# A greasy, charge-ringed helical face: swaps in a nanobody against hemerythrin

How does a small binding surface hold a patch that is greasy in the middle and charged at its edges? That is the problem posed by this site on hemerythrin, a member of a family best known for carrying oxygen on iron. The target here comes from an unclassified member of Candidatus Margulisiibacteriota. The binder is a nanobody, a single antibody domain that reaches its target through three loops, CDR1, CDR2 and CDR3.

Structures and outcomes alike are computed, not measured: they reflect how a model scores the interface, and whether any of these designs really binds is unknown.

Target sequence: MDFIVWNDTYSLNVANINEQHKELFELINNFYRGVDKSINKKTLSKVLAEFLNYTKYHFSTEETFLHKHDYPYYEEHKLVHDKFIMEIVDFQKAFNNDDIQPTIELLKFIKNWLISHIFIMDKQYSTYFQENDMIPG

Starting nanobody: QVKLQESGGGLVQPGGSLRLSCASSVPIFDFLGMGWYRQAPGKQRELVAGIYFRDFLMYADSVKGRFTISRDDAKNTVFLQMNSLTTEDTAVYYCNAVTLEGDEPQEYWGQGTQVTVSS

Co-folded model of the target and the binder:
């Protein structure tokens, strides 16, 4: 059961970023299934950690690419990434301390954040690089 | 289904101000993003300003400090206050919105409003 489904409207002109976005979709779906099936806390904590670690890796990849090519909105893009990471880290700490449980509302937040980010902000840099002939060759 | 209507364009002298409005036919409080783009003759459409998920604001470098985007959810409207206008700001300005309908993002555009900065 897929909570978020990839389609070509998310595709950018950067193949390795597209593959990383697809991996994020799969990790979100794994997290959703863990919450939906009420799996044990230890396993769910591991699934959340895998999602967070891959998200950090993906953001670093994207930020390095944007910085290297002097993308005009690099700082704004990084700020959005940093804020998202802080929110998920804060949730992870509270969850690991038994202060909170993951909910479907958290998963909806993550899904909507990712869709908005890819479809709006990532497409902006993809368009910028295409227009400036900067797509990695 | 979603309709966007821009207003507030017109002719203005350099150094002047205009305020653009974009009214939505439906409530905007849960939109993924709304923004303003512009297209000058012979140029590609470009971002001017946007309000994105969690009210994150983004501006083109060429308009920072002169333009302000804002929203009024009660009026289902996004505004662009444009100050210190120059001839380089002459363009058709388009409102853009992105919604999430089911699991699918949907993008909507207004028909545009002309802004002409001329002495």
């Amino acid at each position: 059961m897929d909570f978020i489904v990839w389609n070509d409207t998310y595709s950018l002109n950067v193949a390795n970023i597209n593959e990383q976005h697809k991996e994020l979709f799969e990790l979100i779906n794994n997290f959703y299934r863990g919450v939906d099936k009420s799996i044990n806390k230890k396993t769910l904590s591991k699934v959340l950690a895998e999602f967070l670690n891959y998200t950090k890796y993906h953001f670093s990849t994207e930020e390095t690419f944007l910085h290297k090519h002097d993308y005009p909105y690099y700082e704004e893009h990084k700020l959005v990434h940093d804020k998202f990471i802080m929110e998920i880290v804060d949730f992870q700490k509270a969850f690991n301390n038994d202060d909170i449980q993951p909910t479907i509302e958290l998963l909806k937040f993550i899904k909507n954040w990712l869709i908005s980010h890819i479809f709006i902000m990532d497409k902006q840099y993809s368009t910028y690089f295409q227009e400036n002939d900067m797509i990695p060759g | 289904q979603v309709k966007l209507q821009e207003s507030g364009g017109g002719l203005v002298q350099p150094g002047g101000s205009l305020r653009l409005s974009c009214a939505s036919s439906v409530p905007i409080f849960d939109f993924l993003g709304m923004g303003w783009y512009r297209q000058a003759p012979g140029k590609q459409r470009e971002l001017v300003a946007g309000i994105y998920f969690r009210d994150f604001l983004m501006y083109a470098d060429s308009v920072k400090g002169r333009f302000t985007i804002s929203r009024d959810d009660a009026k289902n409207t996004v505004f662009l206050q444009m100050n210190s206008l120059t001839t380089e700001d002459t363009a058709v300005y388009y409102c853009n919105a992105v919604t999430l309908e089911g699991d699918e993002p949907q993008e909507y555009w207004g028909q545009g409003t002309q802004v002409t900065v001329s002495s």

Residues are numbered sequentially along each chain, not by an antibody scheme. The target's site is mostly helical. Phe109, Trp113, Ile115, Phe119 and Ile120 offer nonpolar surface, while Glu76, Lys83, Lys111 and Gln124 offer charge or polarity. In the starting model, the binder's Leu32 (CDR1), Phe53 and Phe56 (CDR2), and Leu100 and Pro105 (CDR3) supply much of the nonpolar contact. Each round tests one or more swaps on the running best, which at first is the starting design.

## Phe53 to Met

Phe53 sits in CDR2. Can a flexible, nonpolar Met replace its ring? The swap ranks far worse, and the running best stays as it is. Phe53 packs against the target's Phe109, Asn112, Trp113 and Ser116. With Met53 the model finds no placement it trusts, so no new contacts can be read. Loss of the aromatic ring beside Phe109 and Trp113 is a plausible cause.

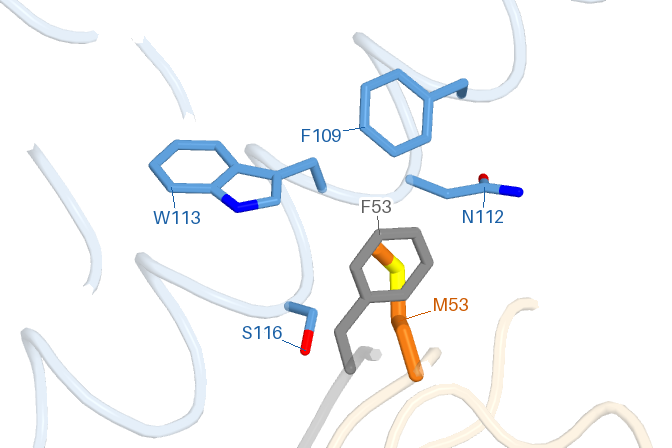
Close-up of Phe53 to Met, old side chain gray and new one orange, with the target's Phe109, Asn112, Trp113 and Ser116 in blue. Here and below, any dashes link polar atoms that lie close in one sampled model; a bond that most other predictions lack is treated as absent in the text.

## Phe53 to Ala

What if the same side chain is cut back almost to nothing? Ala53 scores below the running best, which is kept. Of the four target residues Phe53 touches, only Trp113 remains in contact. Elsewhere, the binder's Leu32 loses Ser116, Tyr52 loses its hydrogen bond to Gln124, and Met58 loses Tyr73. Ala is probably too small to fill the space Phe occupies.

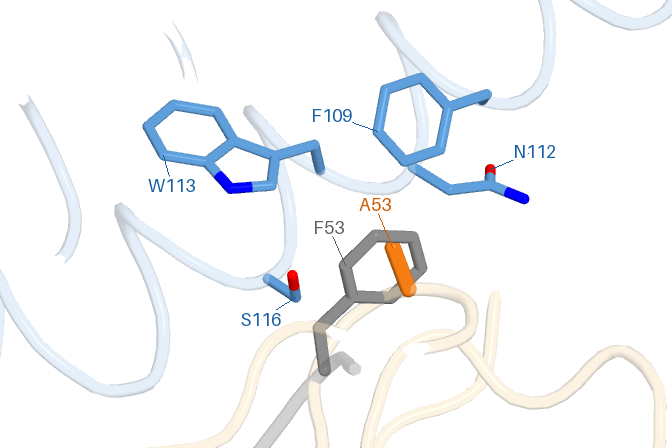
Close-up of Phe53 to Ala, with the target's Phe109, Asn112, Trp113 and Ser116.

## Tyr52 to Gln

Next door in CDR2, Tyr52 packs on the target's Ile120 and hydrogen-bonds to Gln124. Would a polar, non-aromatic Gln serve? The design ranks about level with the running best, so the swap is not carried forward. Gln52 rests instead on Ser116 and His117, and the binder's Val98 loses its contact with Ile120. The hydrogen bond to Gln124 seems dispensable, since losing it brings no clear predicted penalty.

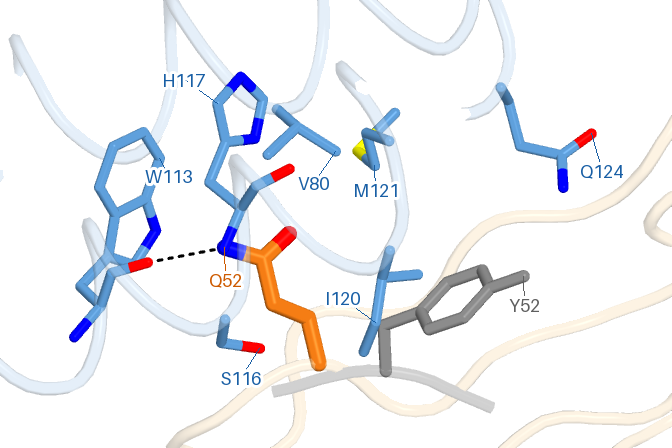
Close-up of Tyr52 to Gln, with target residues including Ser116, His117, Ile120 and Gln124.

## Arg54 to Ile

Arg54, also in CDR2, has no steady contact with the target. Does it matter if its charge gives way to a nonpolar Ile? By the model, the swap makes the design less likely to bind, and Arg54 stays. Ile54 has no steady contact either, so the contacts do not explain the drop.

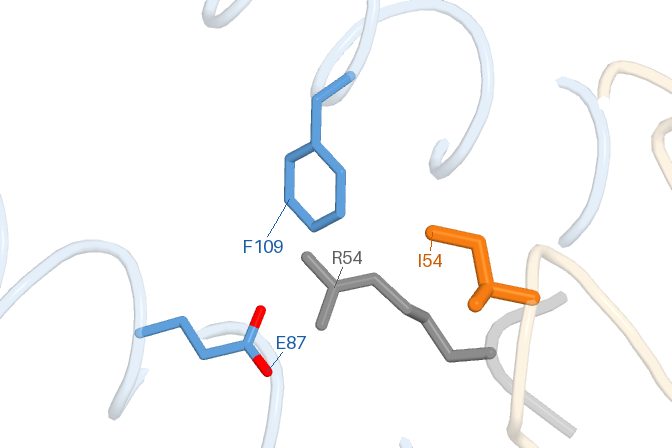
Close-up of Arg54 to Ile, with the target's Glu87 and Phe109.

## Glu104 to Gly

In CDR3, Glu104 hydrogen-bonds to the target's Asn7. What happens if the side chain is removed altogether? The swap is predicted to improve binding, and Gly104 joins the running best. Gly104 only grazes Tyr10. Nearby, the binder's Asp103 loses its salt bridge with Lys111, while Glu107 gains one with Lys123. The bond to Asn7 was apparently not worth much here, though the reshuffled salt bridges leave the source of the gain uncertain.

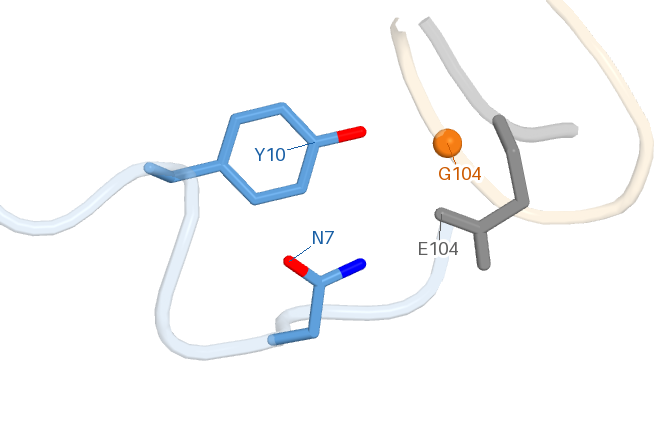
Close-up of Glu104 to Gly, with the target's Asn7 and Tyr10.

## Phe53 to Met, Arg54 to Lys, Leu100 to Gln and Pro105 to Ile

Can four swaps across CDR2 and CDR3 succeed together? This set ranks far worse and is dropped. In the running best, Phe53 keeps its four contacts, Arg54 now packs on Phe109, Leu100 on Ile115, and Pro105 on Tyr10, Ile115 and Phe119. None of the replacements is placed reliably. Met53 also did badly alone, but the other three cannot be judged separately.

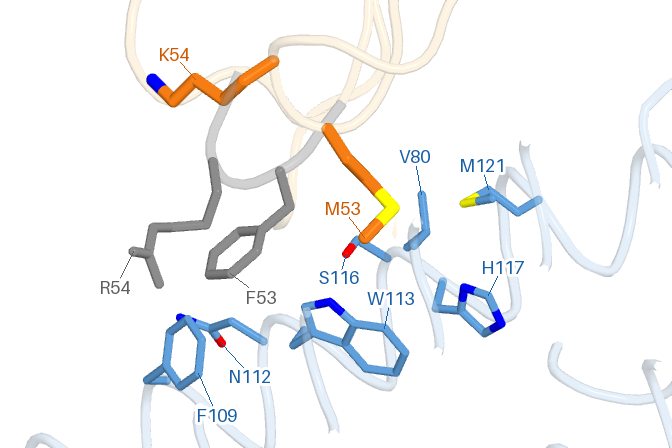
Close-up of Phe53 to Met and Arg54 to Lys, with target residues including Phe109, Asn112, Trp113 and Ser116.

## Tyr52 to Val

Position 52 tolerated a polar replacement; how does it take a small, nonpolar one? Val52 scores above the running best and is carried forward. Tyr52 was packing on Ile120 and Met121 and bonding to Gln124; Val52 keeps only Ile120. Around it, the binder's Leu32 gains Asn112 but loses its backbone hydrogen bond to Ser116, while Phe56 gains Met121 and Met58 loses Tyr73. A compact nonpolar side chain may simply suit Ile120.

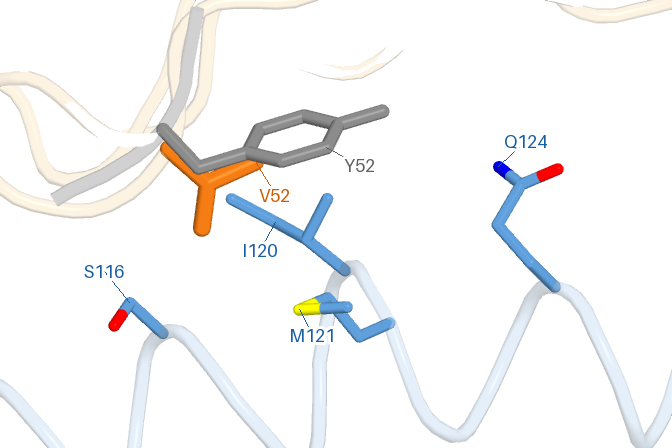
Close-up of Tyr52 to Val, with the target's Ser116, Ile120, Met121 and Gln124.

## Leu32 to Tyr, Phe53 to Val, Arg54 to Lys and Pro105 to Phe

Do larger rings at 32 and 105 make up for a smaller side chain at 53? The combined design is far less likely to bind, by the model, and is set aside. Leu32 had been packing on Asn112, Ile115 and Ser116, with Phe53, Arg54 and Pro105 holding their earlier contacts. The model gives no dependable position for any of the four new side chains, so blame cannot be divided among them.

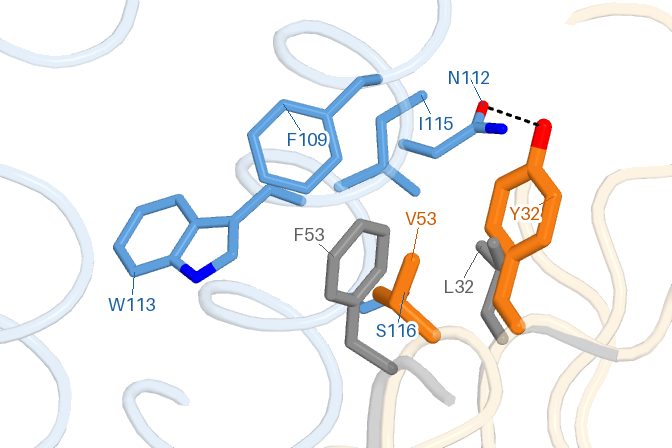
Close-up of Leu32 to Tyr and Phe53 to Val, with the target's Phe109, Asn112, Trp113, Ile115 and Ser116.

## Leu32 to His, Arg54 to Ile, Met58 to Trp and Glu107 to Gln

Here Phe53 is left alone while its surroundings change. Is that enough? No: the set scores far below the running best, which is unchanged. Before the swaps, Leu32 and Arg54 hold their contacts, Met58 packs on Met121, and Glu107 only skims Phe119 and Lys123. Afterwards no new side chain has a trusted position. Ile54 ranked worse alone in an earlier background, but the full drop cannot be assigned to it.

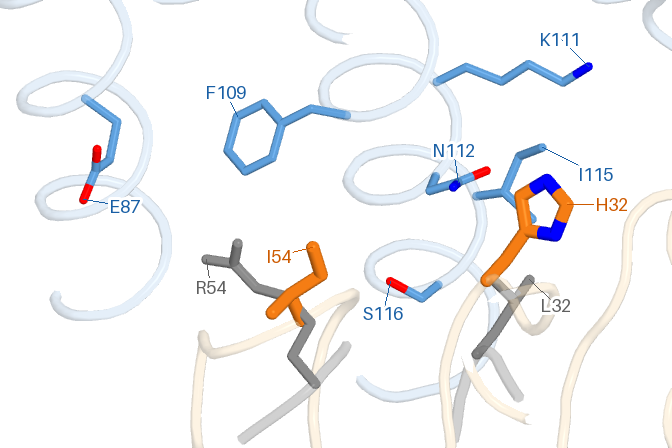
Close-up of Leu32 to His and Arg54 to Ile, with target residues including Phe109, Asn112, Ile115 and Ser116.

## Phe53 to Tyr

Tyr keeps the ring and adds a hydroxyl group. Is it a safe stand-in for Phe53? Alone, it ranks worse, and Phe53 remains. Tyr53 still touches Trp113 and Ser116, but gives up Phe109 and Asn112 for Val80, His117 and Met121, with a hydrogen bond to His117. Losing the nonpolar contact with Phe109 may cost more than the new bond returns.

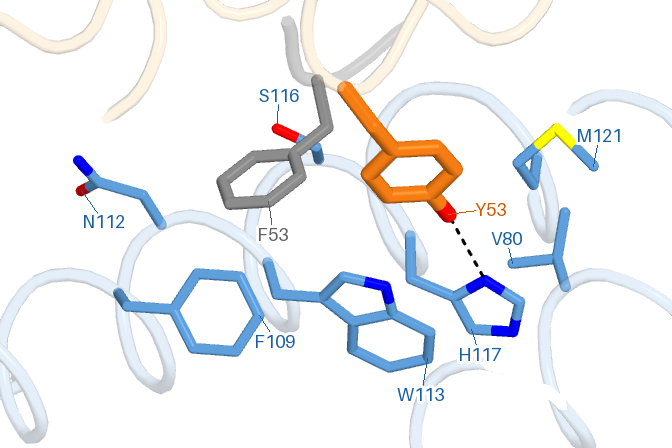
Close-up of Phe53 to Tyr, with target residues including Phe109, Asn112, Trp113 and His117.

## Phe53 to Tyr, Leu100 to His, Gly104 to Asp and Pro105 to Tyr

Does Tyr53 fare better with three changes in CDR3? This combination is predicted to impair binding severely, and it is rejected. The whole pose shifts. Tyr53 does pack on Phe109, Asn112 and Trp113, with a backbone hydrogen bond to Ser116, and Tyr105 matches Pro105's contacts. But His100 loses Ile115, and Asp104 finds no steady partner. Polar His may suit Ile115 poorly, though the round does not isolate that effect.

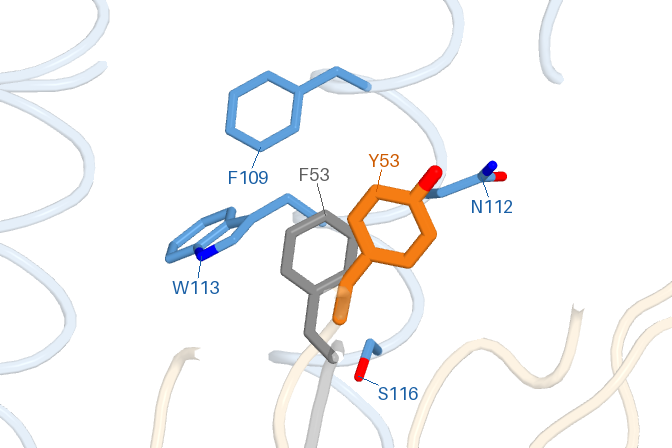
Close-up of Phe53 to Tyr from this set, with the target's Phe109, Asn112, Trp113 and Ser116.

## Phe56 to His

Phe56, in CDR2, packs on the target's Val80 and Met121, close to the acidic Glu76. Does a ring that can also form hydrogen bonds help? The result is roughly a tie, so Phe56 stays. His56 keeps both contacts and adds packing and a hydrogen bond with Glu76, but the binder's Lys64 loses its salt bridge to that same Glu76. One polar contact may be offsetting the other.

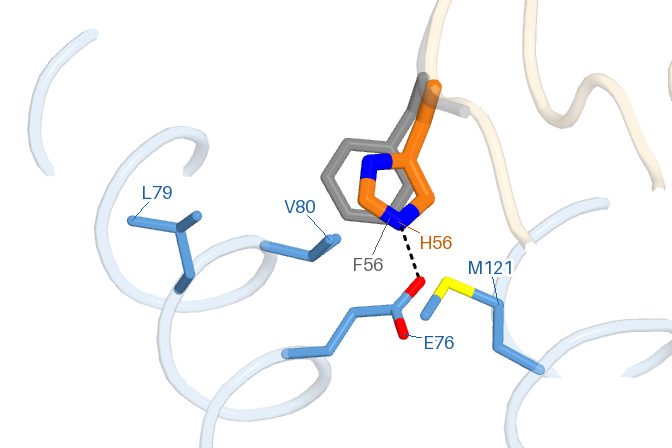
Close-up of Phe56 to His, with the target's Glu76, Leu79, Val80 and Met121.

## Tyr59 to Asn

At the edge of CDR2, Tyr59 only just reaches the target's Tyr73. Does its ring matter? Apparently not: Asn59 leaves the predicted ranking essentially unchanged, and the swap is not adopted. Asn59 has the same marginal contact, so there was probably little to lose.

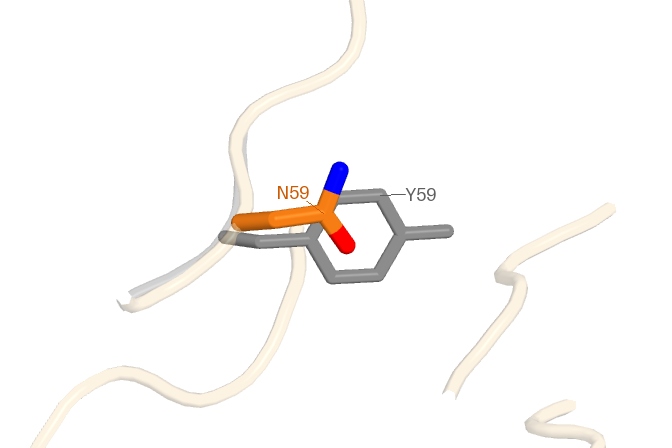
Close-up of Tyr59 to Asn; no target residue is close enough to be drawn.

## Phe53 to Ala, Phe56 to Leu, Asp103 to Asn and Gly104 to Val

What if both CDR2 rings go while CDR3 changes too? The design ranks far worse and is not kept. Ala53 only brushes Trp113 and Ser116. Leu56 holds Val80 but trades Met121 for Lys83. Asn103 bonds to Asn7 and Lys111, in place of Asp103's backbone bond to Tyr10, and Val104 barely meets Asn7. The shrunken side chain at 53 is a likely contributor, as Ala53 ranked worse alone, but the other shares are unknown.

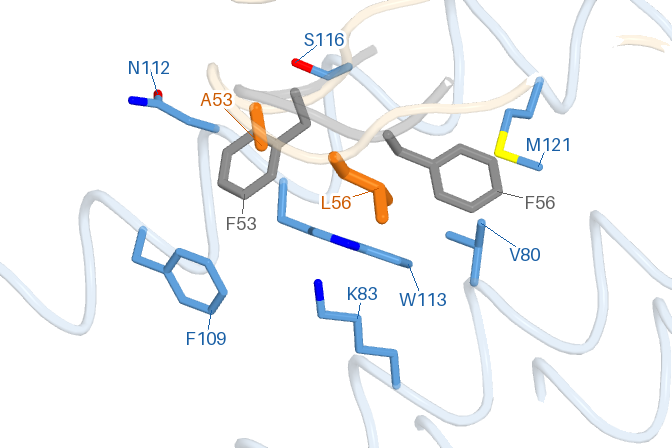
Close-up of Phe56 to Leu and Phe53 to Ala, with target residues including Val80, Phe109, Trp113 and Met121.

## Phe53 to Tyr, Arg54 to Pro, Phe56 to His and Met58 to Arg

Four changes now fall within CDR2. Tyr53 ranked worse alone and His56 merely tied; can they work in company? The set ranks far better and becomes the running best. Tyr53 packs on Phe109, Asn112 and Trp113, with a backbone hydrogen bond to Ser116. Pro54 keeps Arg54's contact with Phe109, His56 bonds to Glu76, and Arg58 exchanges packing on Met121 for a hydrogen bond to Gln124.

Elsewhere, the binder's Asp55 gains a salt bridge with Lys83, Leu32 regains its backbone bond to Ser116, and Leu100 reaches Lys111. Tyr37 loses its bond to Gln124, and Lys64 its salt bridge to Glu76. Better-matched polar contacts around a nonpolar core may explain the gain, but no single swap can claim it.

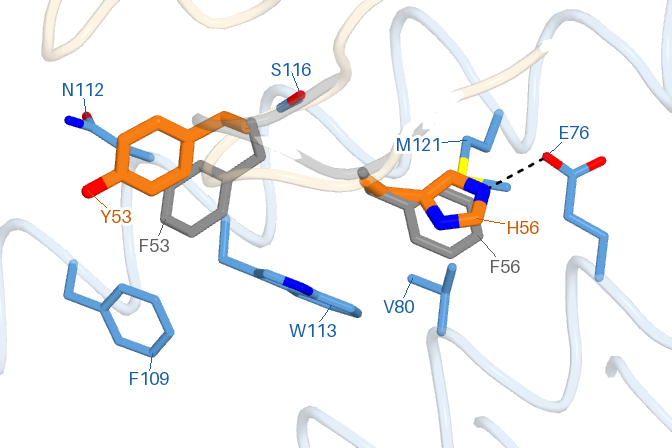
Close-up of Phe53 to Tyr and Phe56 to His, with target residues including Glu76, Val80, Phe109, Trp113 and Ser116.

## Leu32 to Met

Both Leu and Met are nonpolar. Are they interchangeable at 32, in CDR1? By the model they are not: Met32 scores far below the running best, and Leu32 stays. Met32 still packs on Asn112, Ile115 and Ser116, but its backbone hydrogen bond to Ser116 is gone. The binder's Leu100 also loses Lys111 and Pro105 loses Ile115, while Asp103 gains a backbone bond to Tyr10. These losses point the right way, but hardly account for so large a drop.

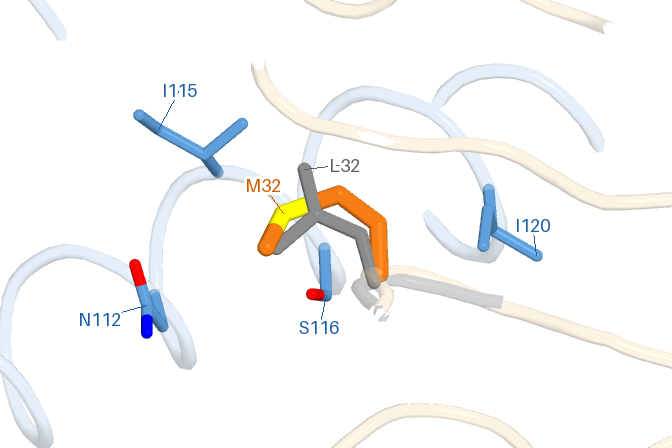
Close-up of Leu32 to Met, with the target's Asn112, Ile115, Ser116 and Ile120.

## The design that stands at the end

The overall best is the running best with Val52, Tyr53, Pro54, His56, Arg58 and Gly104. It ranks far better than the starting design, and its interface is modelled with confidence.

Final nanobody: QVKLQESGGGLVQPGGSLRLSCASSVPIFDFLGMGWYRQAPGKQRELVAGIVYPDHLRYADSVKGRFTISRDDAKNTVFLQMNSLTTEDTAVYYCNAVTLEGDGPQEYWGQGTQVTVSS

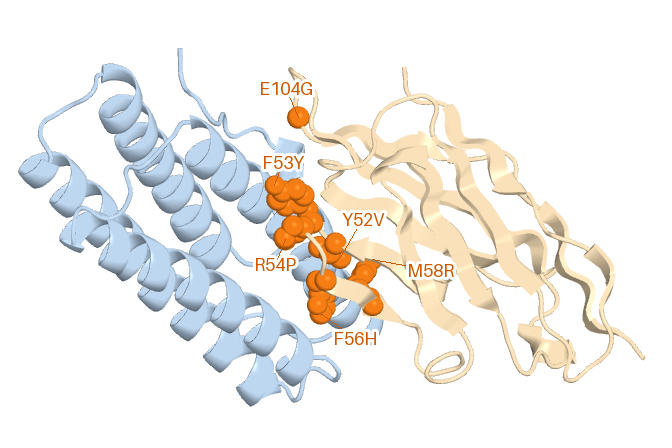
The whole final complex, target pale blue and binder pale orange, with the side chains that differ from the start shown as orange spheres.

## What this target wants from a binder

The predictions favor a nonpolar core with polar contacts at its rim. Position 53 carries much of that core and calls for a large aromatic side chain against Phe109 and Trp113. Phe outranks Met, Ala and Tyr when each is swapped in alone; Tyr succeeds only in one CDR2 set and fails in another set, so its value depends on its neighbors.

Leu is favored at 32. Met is far worse there, and Tyr and His appear only in failed sets. Val is favored at 52, where Tyr's hydrogen bond to Gln124 proves unnecessary. Gly beats Glu at 104. Leu100 and Pro105 are best left in place, though their replacements were tried only in failed combinations.

Around the rim, His56 can meet Glu76, Arg58 can meet Gln124, and Asp55 can pair with Lys83. Pro54 comes from the same successful set, so its own worth, like Arg58's, remains open; Ile54 alone is unfavorable. What the predictions advise against is shrinking position 53, treating Met as equal to Phe53 or Leu32, and assuming that an added hydrogen bond must help.